Designing a Minibinder for a Plant Tim44-like Domain

The target is a Tim44-like domain-containing protein from flowering plants (Mesangiospermae), and the sequence used here may represent one domain of it. The binding site spans helices, strands and loops, and is lined largely with aliphatic and aromatic side chains.

Target sequence: MGVAETLKKYCFPEVIELCKAEHGSYQSNGIFFDNKILHISDVEVRETKMMGNSPIIILAFQTQQVYCVRDRHGSITEGSQDTIHTVYYAWAMQLVDAEELGDGALYPIWRLREMQQFGVQALI

The starting design is a 64-residue minibinder with two helices: NSFSSSGAQNFFNMLMAVYKKLYKALQKILKENEKDGKYSKEAIKAFKSLLAILKPVLDEHEKQ

The two are predicted to dock like this:
């Protein structure tokens, strides 16, 4: 109900389903990521595009994240609580017109359409 | 079935932090574009639209 339902406001369903599918696959294999985002860079607007009449804004940024993988018992199997990776992202955000939203929506919203990770780098 | 609670929260926290950084980036672009005219009118319109949407979203979730 809480945060997962709120994410539906800001993300296309395909983004939500991708995250769910990846999470479920890892859990089934006893792989649990305990990653924490420590830093997010300034965001760069890389370009704008049009998809029909809907604008898309491409943005880029990087993060520093703890890399810590645990088993179902909570034991660390990879990385550590002090291991930090730099993860690069490109996000595509798209304007969704009120007509496309349905349910009598009165104004458009912007949603995360696509998310790609690039250049994962281990620090040391 | 849904996200795990911690996974969804971590992603939401990243989303809001990126929105905050994006808001600042868009403000800077619009200010600089008044001098330079670097961006097309269509791009500026999209940036202004996104900025207007971001402000209330950030206000709603930063109070928490």
């Amino acid at each position: 109900m809480g945060v997962a339902e709120t994410l539906k406001k800001y993300c296309f369903p395909e983004v939500i389903e991708l995250c769910k599918a990846e999470h479920g696959s890892y859990q089934s294999n006893g792989i649990f990521f305990d990653n924490k985002i420590l830093h997010i860079s300034d965001v760069e607007v890389r370009e704008t595009k049009m998809m029909g009449n809907s604008p898309i804004i491409i943005l880029a940024f990087q993060t520093q994240q703890v890399y810590c993988v645990r088993d179902r018992h909570g034991s660390i199997t990879e990385g550590s609580q002090d291991t930090i990776h730099t993860v690069y992202y490109a996000w595509a955000m798209q304007l969704v017109d009120a007509e496309e939203l349905g349910d009598g929506a009165l104004y458009p919203i912007w949603r995360l359409r696509e998310m790609q990770q690039f250049g994962v780098q281990a620090l040391i | 079935n849904s996200f795990s609670s911690s996974g969804a929260q971590n992603f939401f926290n990243m989303l809001m932090a990126v929105y905050k950084k994006l808001y600042k980036a868009l403000q800077k672009i619009l200010k600089e574009n008044e001098k330079d005219g670097k961006y097309s009118k269509e791009a500026i319109k999209a940036f202004k639209s996104l900025l207007a949407i971001l402000k209330p979203v950030l206000d709603e979730h930063e109070k928490q």

All structures described here are models, and every gain or loss of binding is a computed prediction, not a measurement.

In the starting model, the binder's first helix lays Phe11, Phe12 and Leu15 against the target's N-terminal helix, while Met14, Val18 and Leu22 meet the target's strands. Binder Lys21 forms a salt bridge with target Asp42. From the second helix, Phe47 and Leu50 pack against target Ile57, and several side chains gather around target Trp110. Each trial makes one substitution in the binder and is compared with the current lead, the best design up to that point.

Trial 1 makes the substitution A25K, which is predicted to leave the stability of the complex about the same. In the first helix, binder Ala25 only grazes target Val43, whereas the longer, positively charged lysine forms a salt bridge with target Glu44. Such a pair may earn little because both charges must give up some contact with water, and the lysine loses freedom of movement. Alanine is retained.

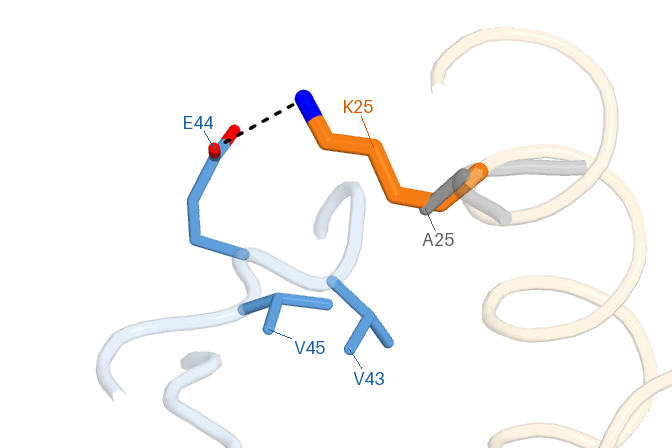
The A25K substitution beside target Val43, Glu44 and Val45, with the old side chain in gray, the new one in orange and target residues in blue. Only one of the repeated predictions is pictured each time, with dashes for its possible hydrogen bonds; a bond that most other predictions lack is treated as absent in the text.

In trial 2, M14F has no appreciable effect on predicted stability. Binder Met14, in the first helix, rests against target Ile37 and Tyr89. Phenylalanine keeps both partners and also reaches target Ile40, Phe61, Thr63 and Trp91. A ring seems well suited to this largely hydrophobic patch, and the contacts do not explain why it brings no gain. The starting design remains the current lead.

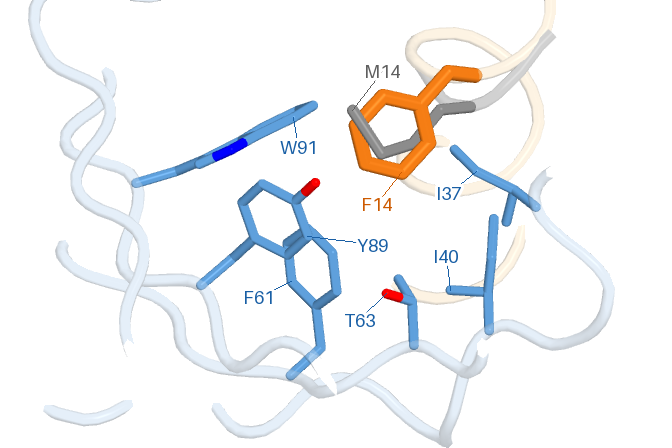
The M14F substitution among target Ile37, Ile40, Phe61, Thr63, Tyr89 and Trp91.

Trial 3 introduces S49I, which is predicted to destabilize the complex. Ser49, in the binder's second helix, makes a hydrogen bond to target Trp110. The isoleucine side chain cannot replace that bond and finds no lasting contact of its own. Farther away, binder Ala8 loses its packing against target Ala4. The likely lesson is that a small polar residue with a partner can be worth more than a larger hydrophobic one without. Serine stays.

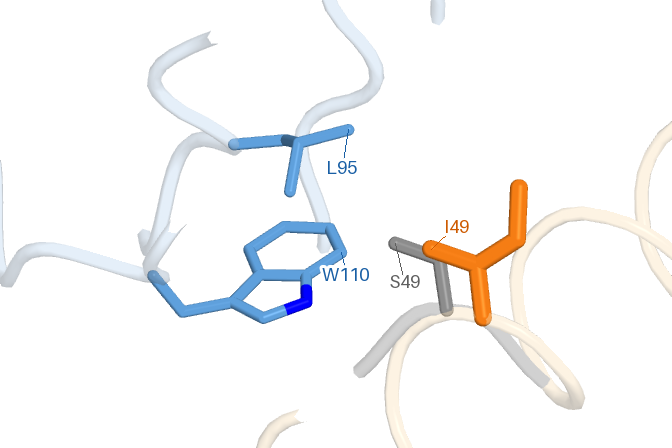
The S49I substitution with target Leu95 and Trp110.

For L22W, in trial 4, the prediction is a less stable complex. Binder Leu22, in the first helix, sits against target Val43 and Leu59. Tryptophan keeps Leu59 but trades Val43 for target Ile57, Met93 and Trp110. The surroundings change too: binder Tyr19 gains packing against target Tyr10 and a hydrogen bond to the backbone of target Trp110, and binder Ile53 reaches target Pro108. Meanwhile, binder Ala8, Val18 and Ile29 lose target Ala4, Ile40 and Val45, respectively. The bulky indole probably shifts the helix, at a cost that the new contacts do not repay. Leucine is kept.

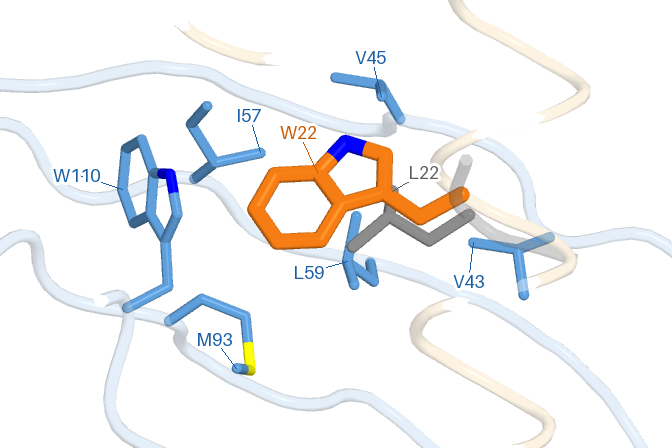
The L22W substitution with target Val43, Val45, Ile57, Leu59, Met93 and Trp110.

Trial 5 tests L15Y, and it is predicted to destabilize the complex. Leu15 of the binder's first helix lies against target Tyr10 and Trp91. Tyrosine preserves these contacts, adds target Cys11 and Leu112, and forms a hydrogen bond to the backbone of target Tyr10. Binder Phe11 gains target Trp91, but binder Phe12 parts from target Tyr10, as binder Ala8 does from target Ala4. Fitting a larger ring and a hydroxyl into this hydrophobic space may disturb the neighbors more than the hydrogen bond can offset. The substitution is discarded.

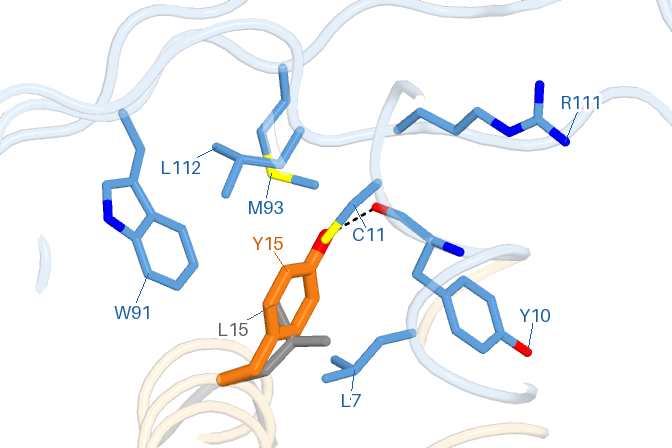
The L15Y substitution with target residues including Tyr10, Cys11, Trp91 and Leu112.

With A52I, in trial 6, predicted stability is essentially unchanged. Neither alanine nor isoleucine at this position in the second helix stays in contact with the target, so the added hydrophobic surface apparently has nothing to cover. The current lead keeps Ala52.

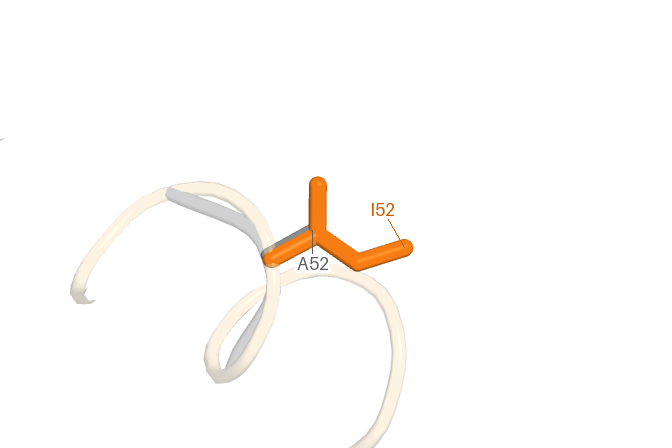
The A52I substitution, with no target residue near enough to be drawn.

Trial 7, N10T, is also neutral in the prediction. It exchanges one small polar side chain for another in the first helix, and neither engages the target consistently. Asparagine remains.

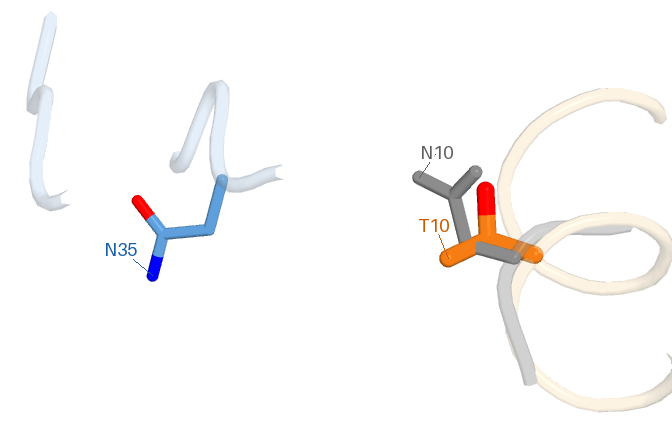
The N10T substitution near target Asn35.

In trial 8, L26F is predicted to destabilize the complex severely. Binder Leu26, in the first helix, makes only glancing contact with target Val45, and phenylalanine packs against it more fully. Binder Phe11 gains target Leu112, and binder Tyr19 again picks up target Tyr10 and the hydrogen bond to the backbone of target Trp110. However, binder Ala8, Val18 and Leu22 separate from target Ala4, Ile40 and Val43, respectively. The resemblance to L22W suggests that extra bulk along this stretch changes how the helix sits on the strands, although the contacts do not show why the penalty is so much larger here. Leucine is retained.

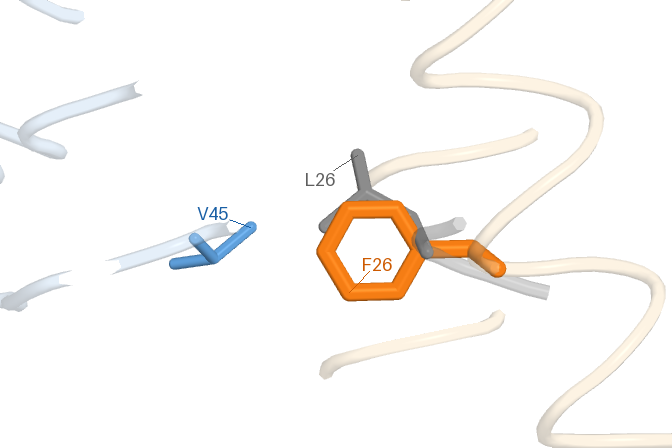
The L26F substitution beside target Val45.

Trial 9 makes the substitution P56V, which is predicted to stabilize the complex. Neither residue has a persistent target contact in this comparison, so direct packing does not account for the gain. Position 56 lies within the binder's second helix, where proline lacks the amide hydrogen needed for a helical hydrogen bond and tends to bend the backbone. Valine may allow a more regular helix that presents its neighbors better. The design carrying P56V becomes the current lead.

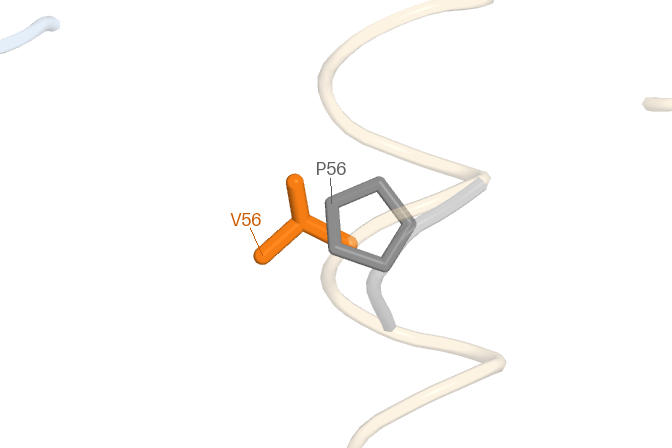
The P56V substitution, with no target residue near enough to be drawn.

Against this lead, V57A in trial 10 makes little difference to predicted stability. Binder Val57, in the second helix, touches target Tyr10, and the smaller alanine still does so. Binder Tyr19 also comes into contact with that ring, perhaps making up for the lost methyl groups. Val57 is kept.

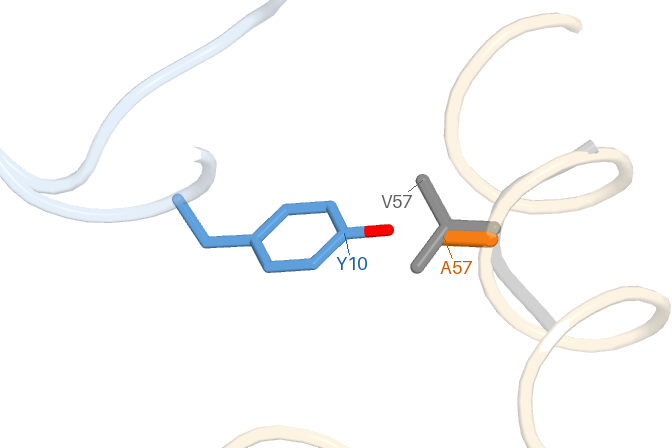
The V57A substitution beside target Tyr10.

Trial 11 introduces S6K, predicted neither to stabilize nor to destabilize the complex. At this position near the beginning of the first helix, neither serine nor lysine holds on to the target, so the new charge has no evident partner. Binder Phe11 loses its contact with target Cys11, apparently at little cost. The substitution is not carried forward.

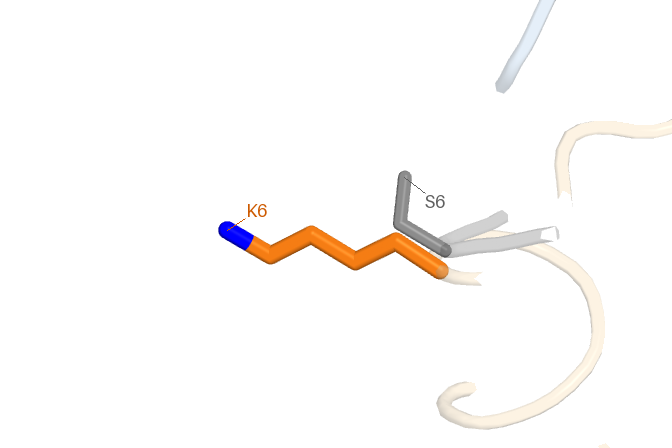
The S6K substitution, with no target residue near enough to be drawn.

Trial 12 returns to M14F, now alongside Val56, and predicted stability again stays level. In the current lead, binder Met14 touches target Ile37, Phe61 and Tyr89. Phenylalanine adds target Ile40, Thr63 and Trp91, while binder Phe11 loses target Cys11. The same outcome in two backgrounds suggests that flexible methionine already serves this patch about as well as a ring does, and Met14 stays.

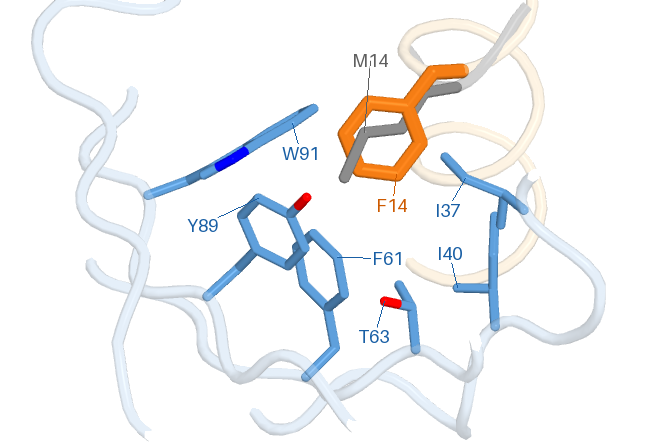
The M14F substitution with target Ile37, Ile40, Phe61, Thr63, Tyr89 and Trp91.

In trial 13, I53H is predicted to stabilize the complex. Binder Ile53, in the second helix, contacts only target Trp110. Histidine lies against target Pro108, Ile109 and Trp110, and forms hydrogen bonds to the backbone of Pro108 and Trp110. Its ring can both donate and accept a hydrogen bond, which probably suits this junction of loop and strand, where backbone groups are available beside hydrophobic side chains.

The effects extend beyond the histidine. Binder Ser49 and Ala52 now meet target Pro108, and binder Met16 gains contact with target Tyr10. In exchange, binder Phe12 and Ala43 lose target Val3 and Thr48, respectively, and binder His61 loses a hydrogen bond to target Tyr10. The closer fit at the loop appears to outweigh these losses. I53H joins P56V in the current lead.

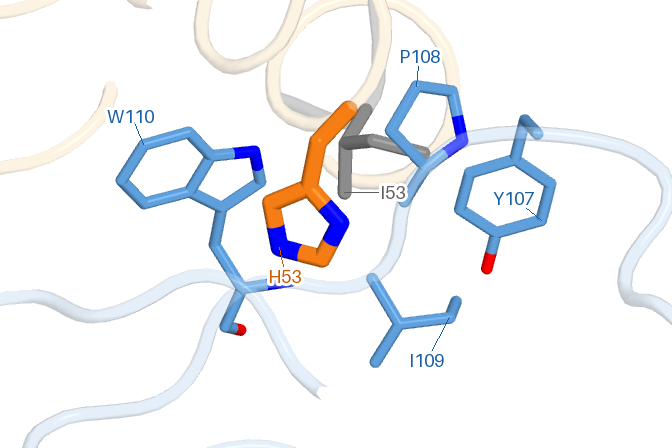
The I53H substitution with target Tyr107, Pro108, Ile109 and Trp110.

Trial 14 tests S2H, with no clear change in predicted stability. Ser2, in the binder's N-terminal loop, brushes target His23 and Gln27, whereas histidine rests against target Lys20. A chain end is often mobile, which may limit the value of a contact made there. Serine is retained.

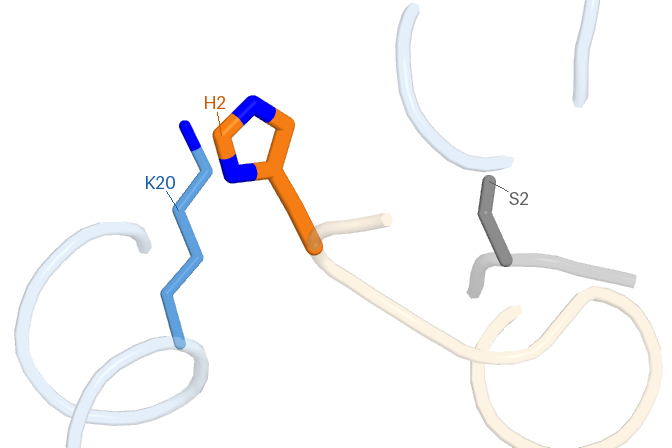
The S2H substitution near target Lys20, with the old binder superimposed on the new pose.

F12L, in trial 15, leaves the modelled complex about as stable as before. Binder Phe12, in the first helix, covers target Leu7 and Tyr10, and leucine keeps both while adding target Val3 and Thr6. This part of the target helix seems to accept an aliphatic partner as readily as an aromatic one. The current lead keeps Phe12.

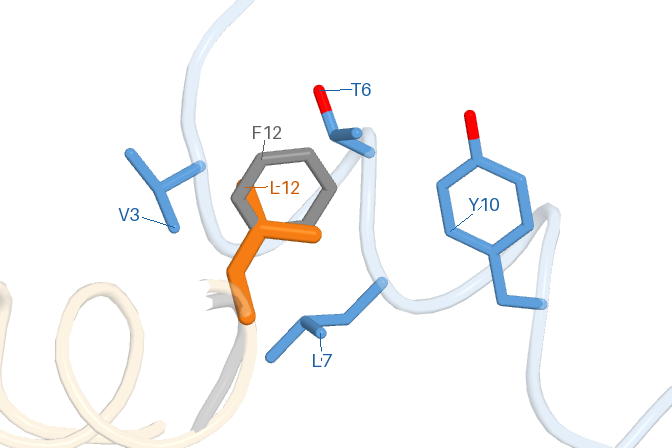
The F12L substitution with target Val3, Thr6, Leu7 and Tyr10.

Trial 16 repeats A25K in the current lead, and the predicted effect is again negligible. Binder Ala25 lies just within reach of target Val43, and lysine only skims target Val43 and Val45. The salt bridge to target Glu44 seen in trial 1 does not reappear, which suggests that it is a marginal interaction. Alanine stays.

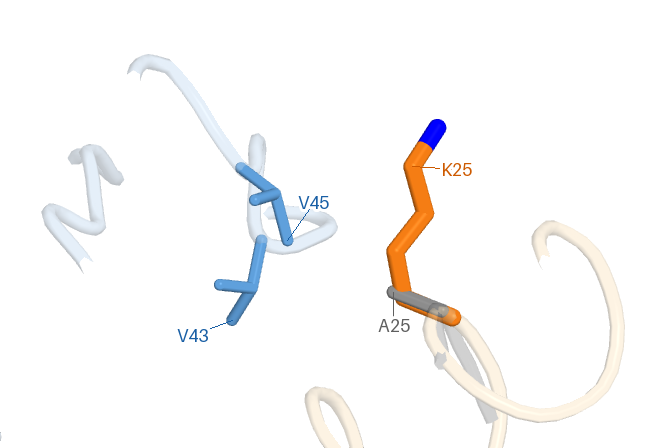
The A25K substitution beside target Val43 and Val45.

The best design overall is the one from trial 13, which carries P56V and I53H. It is predicted to form a more stable complex than the starting design, and its interface is modelled with confidence. In this model binder Val56 also packs against target Tyr107, a contact it lacked when first introduced.

Final sequence: NSFSSSGAQNFFNMLMAVYKKLYKALQKILKENEKDGKYSKEAIKAFKSLLAHLKVVLDEHEKQ

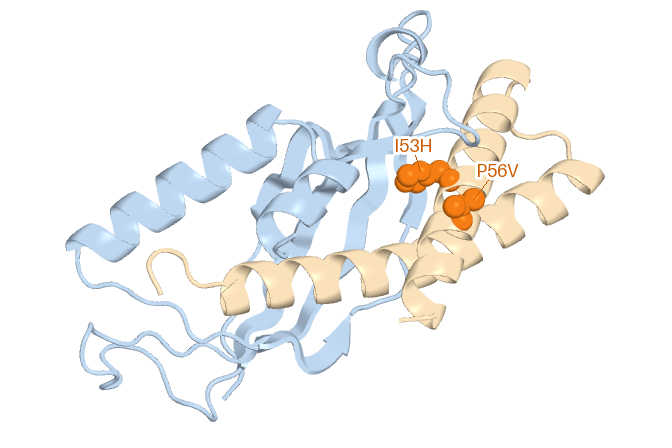
The whole final complex, with the target in pale blue, the binder in pale orange and the side chains introduced by P56V and I53H as orange spheres.

For this target, the predictions favor a broad hydrophobic face with a few well-placed polar groups. On the binder's first helix, Phe11, Phe12, Met14, Leu15, Val18 and Leu22 carry the packing, and Lys21 pairs with target Asp42. Position 12 accepts phenylalanine or leucine, and position 14 methionine or phenylalanine. On the second helix, Phe47 and Leu50 cover target Ile57, although their role, like that of binder Phe11, Val18 and Lys21, is inferred from contacts alone. Around target Pro108 and Trp110, the favored binder residues are hydrogen-bonding ones, serine at 49 and histidine at 53, with valine preferred to proline at 56.

The predictions argue against isoleucine at binder position 49 and against replacing the leucines at 15, 22 and especially 26 with the larger aromatic residues tried there. They show no benefit from the substitutions at peripheral positions 2, 6, 10, 25 and 52. What they favor is side chains that satisfy the target's backbone near its Trp110 while leaving the binder's first helix seated on the strands.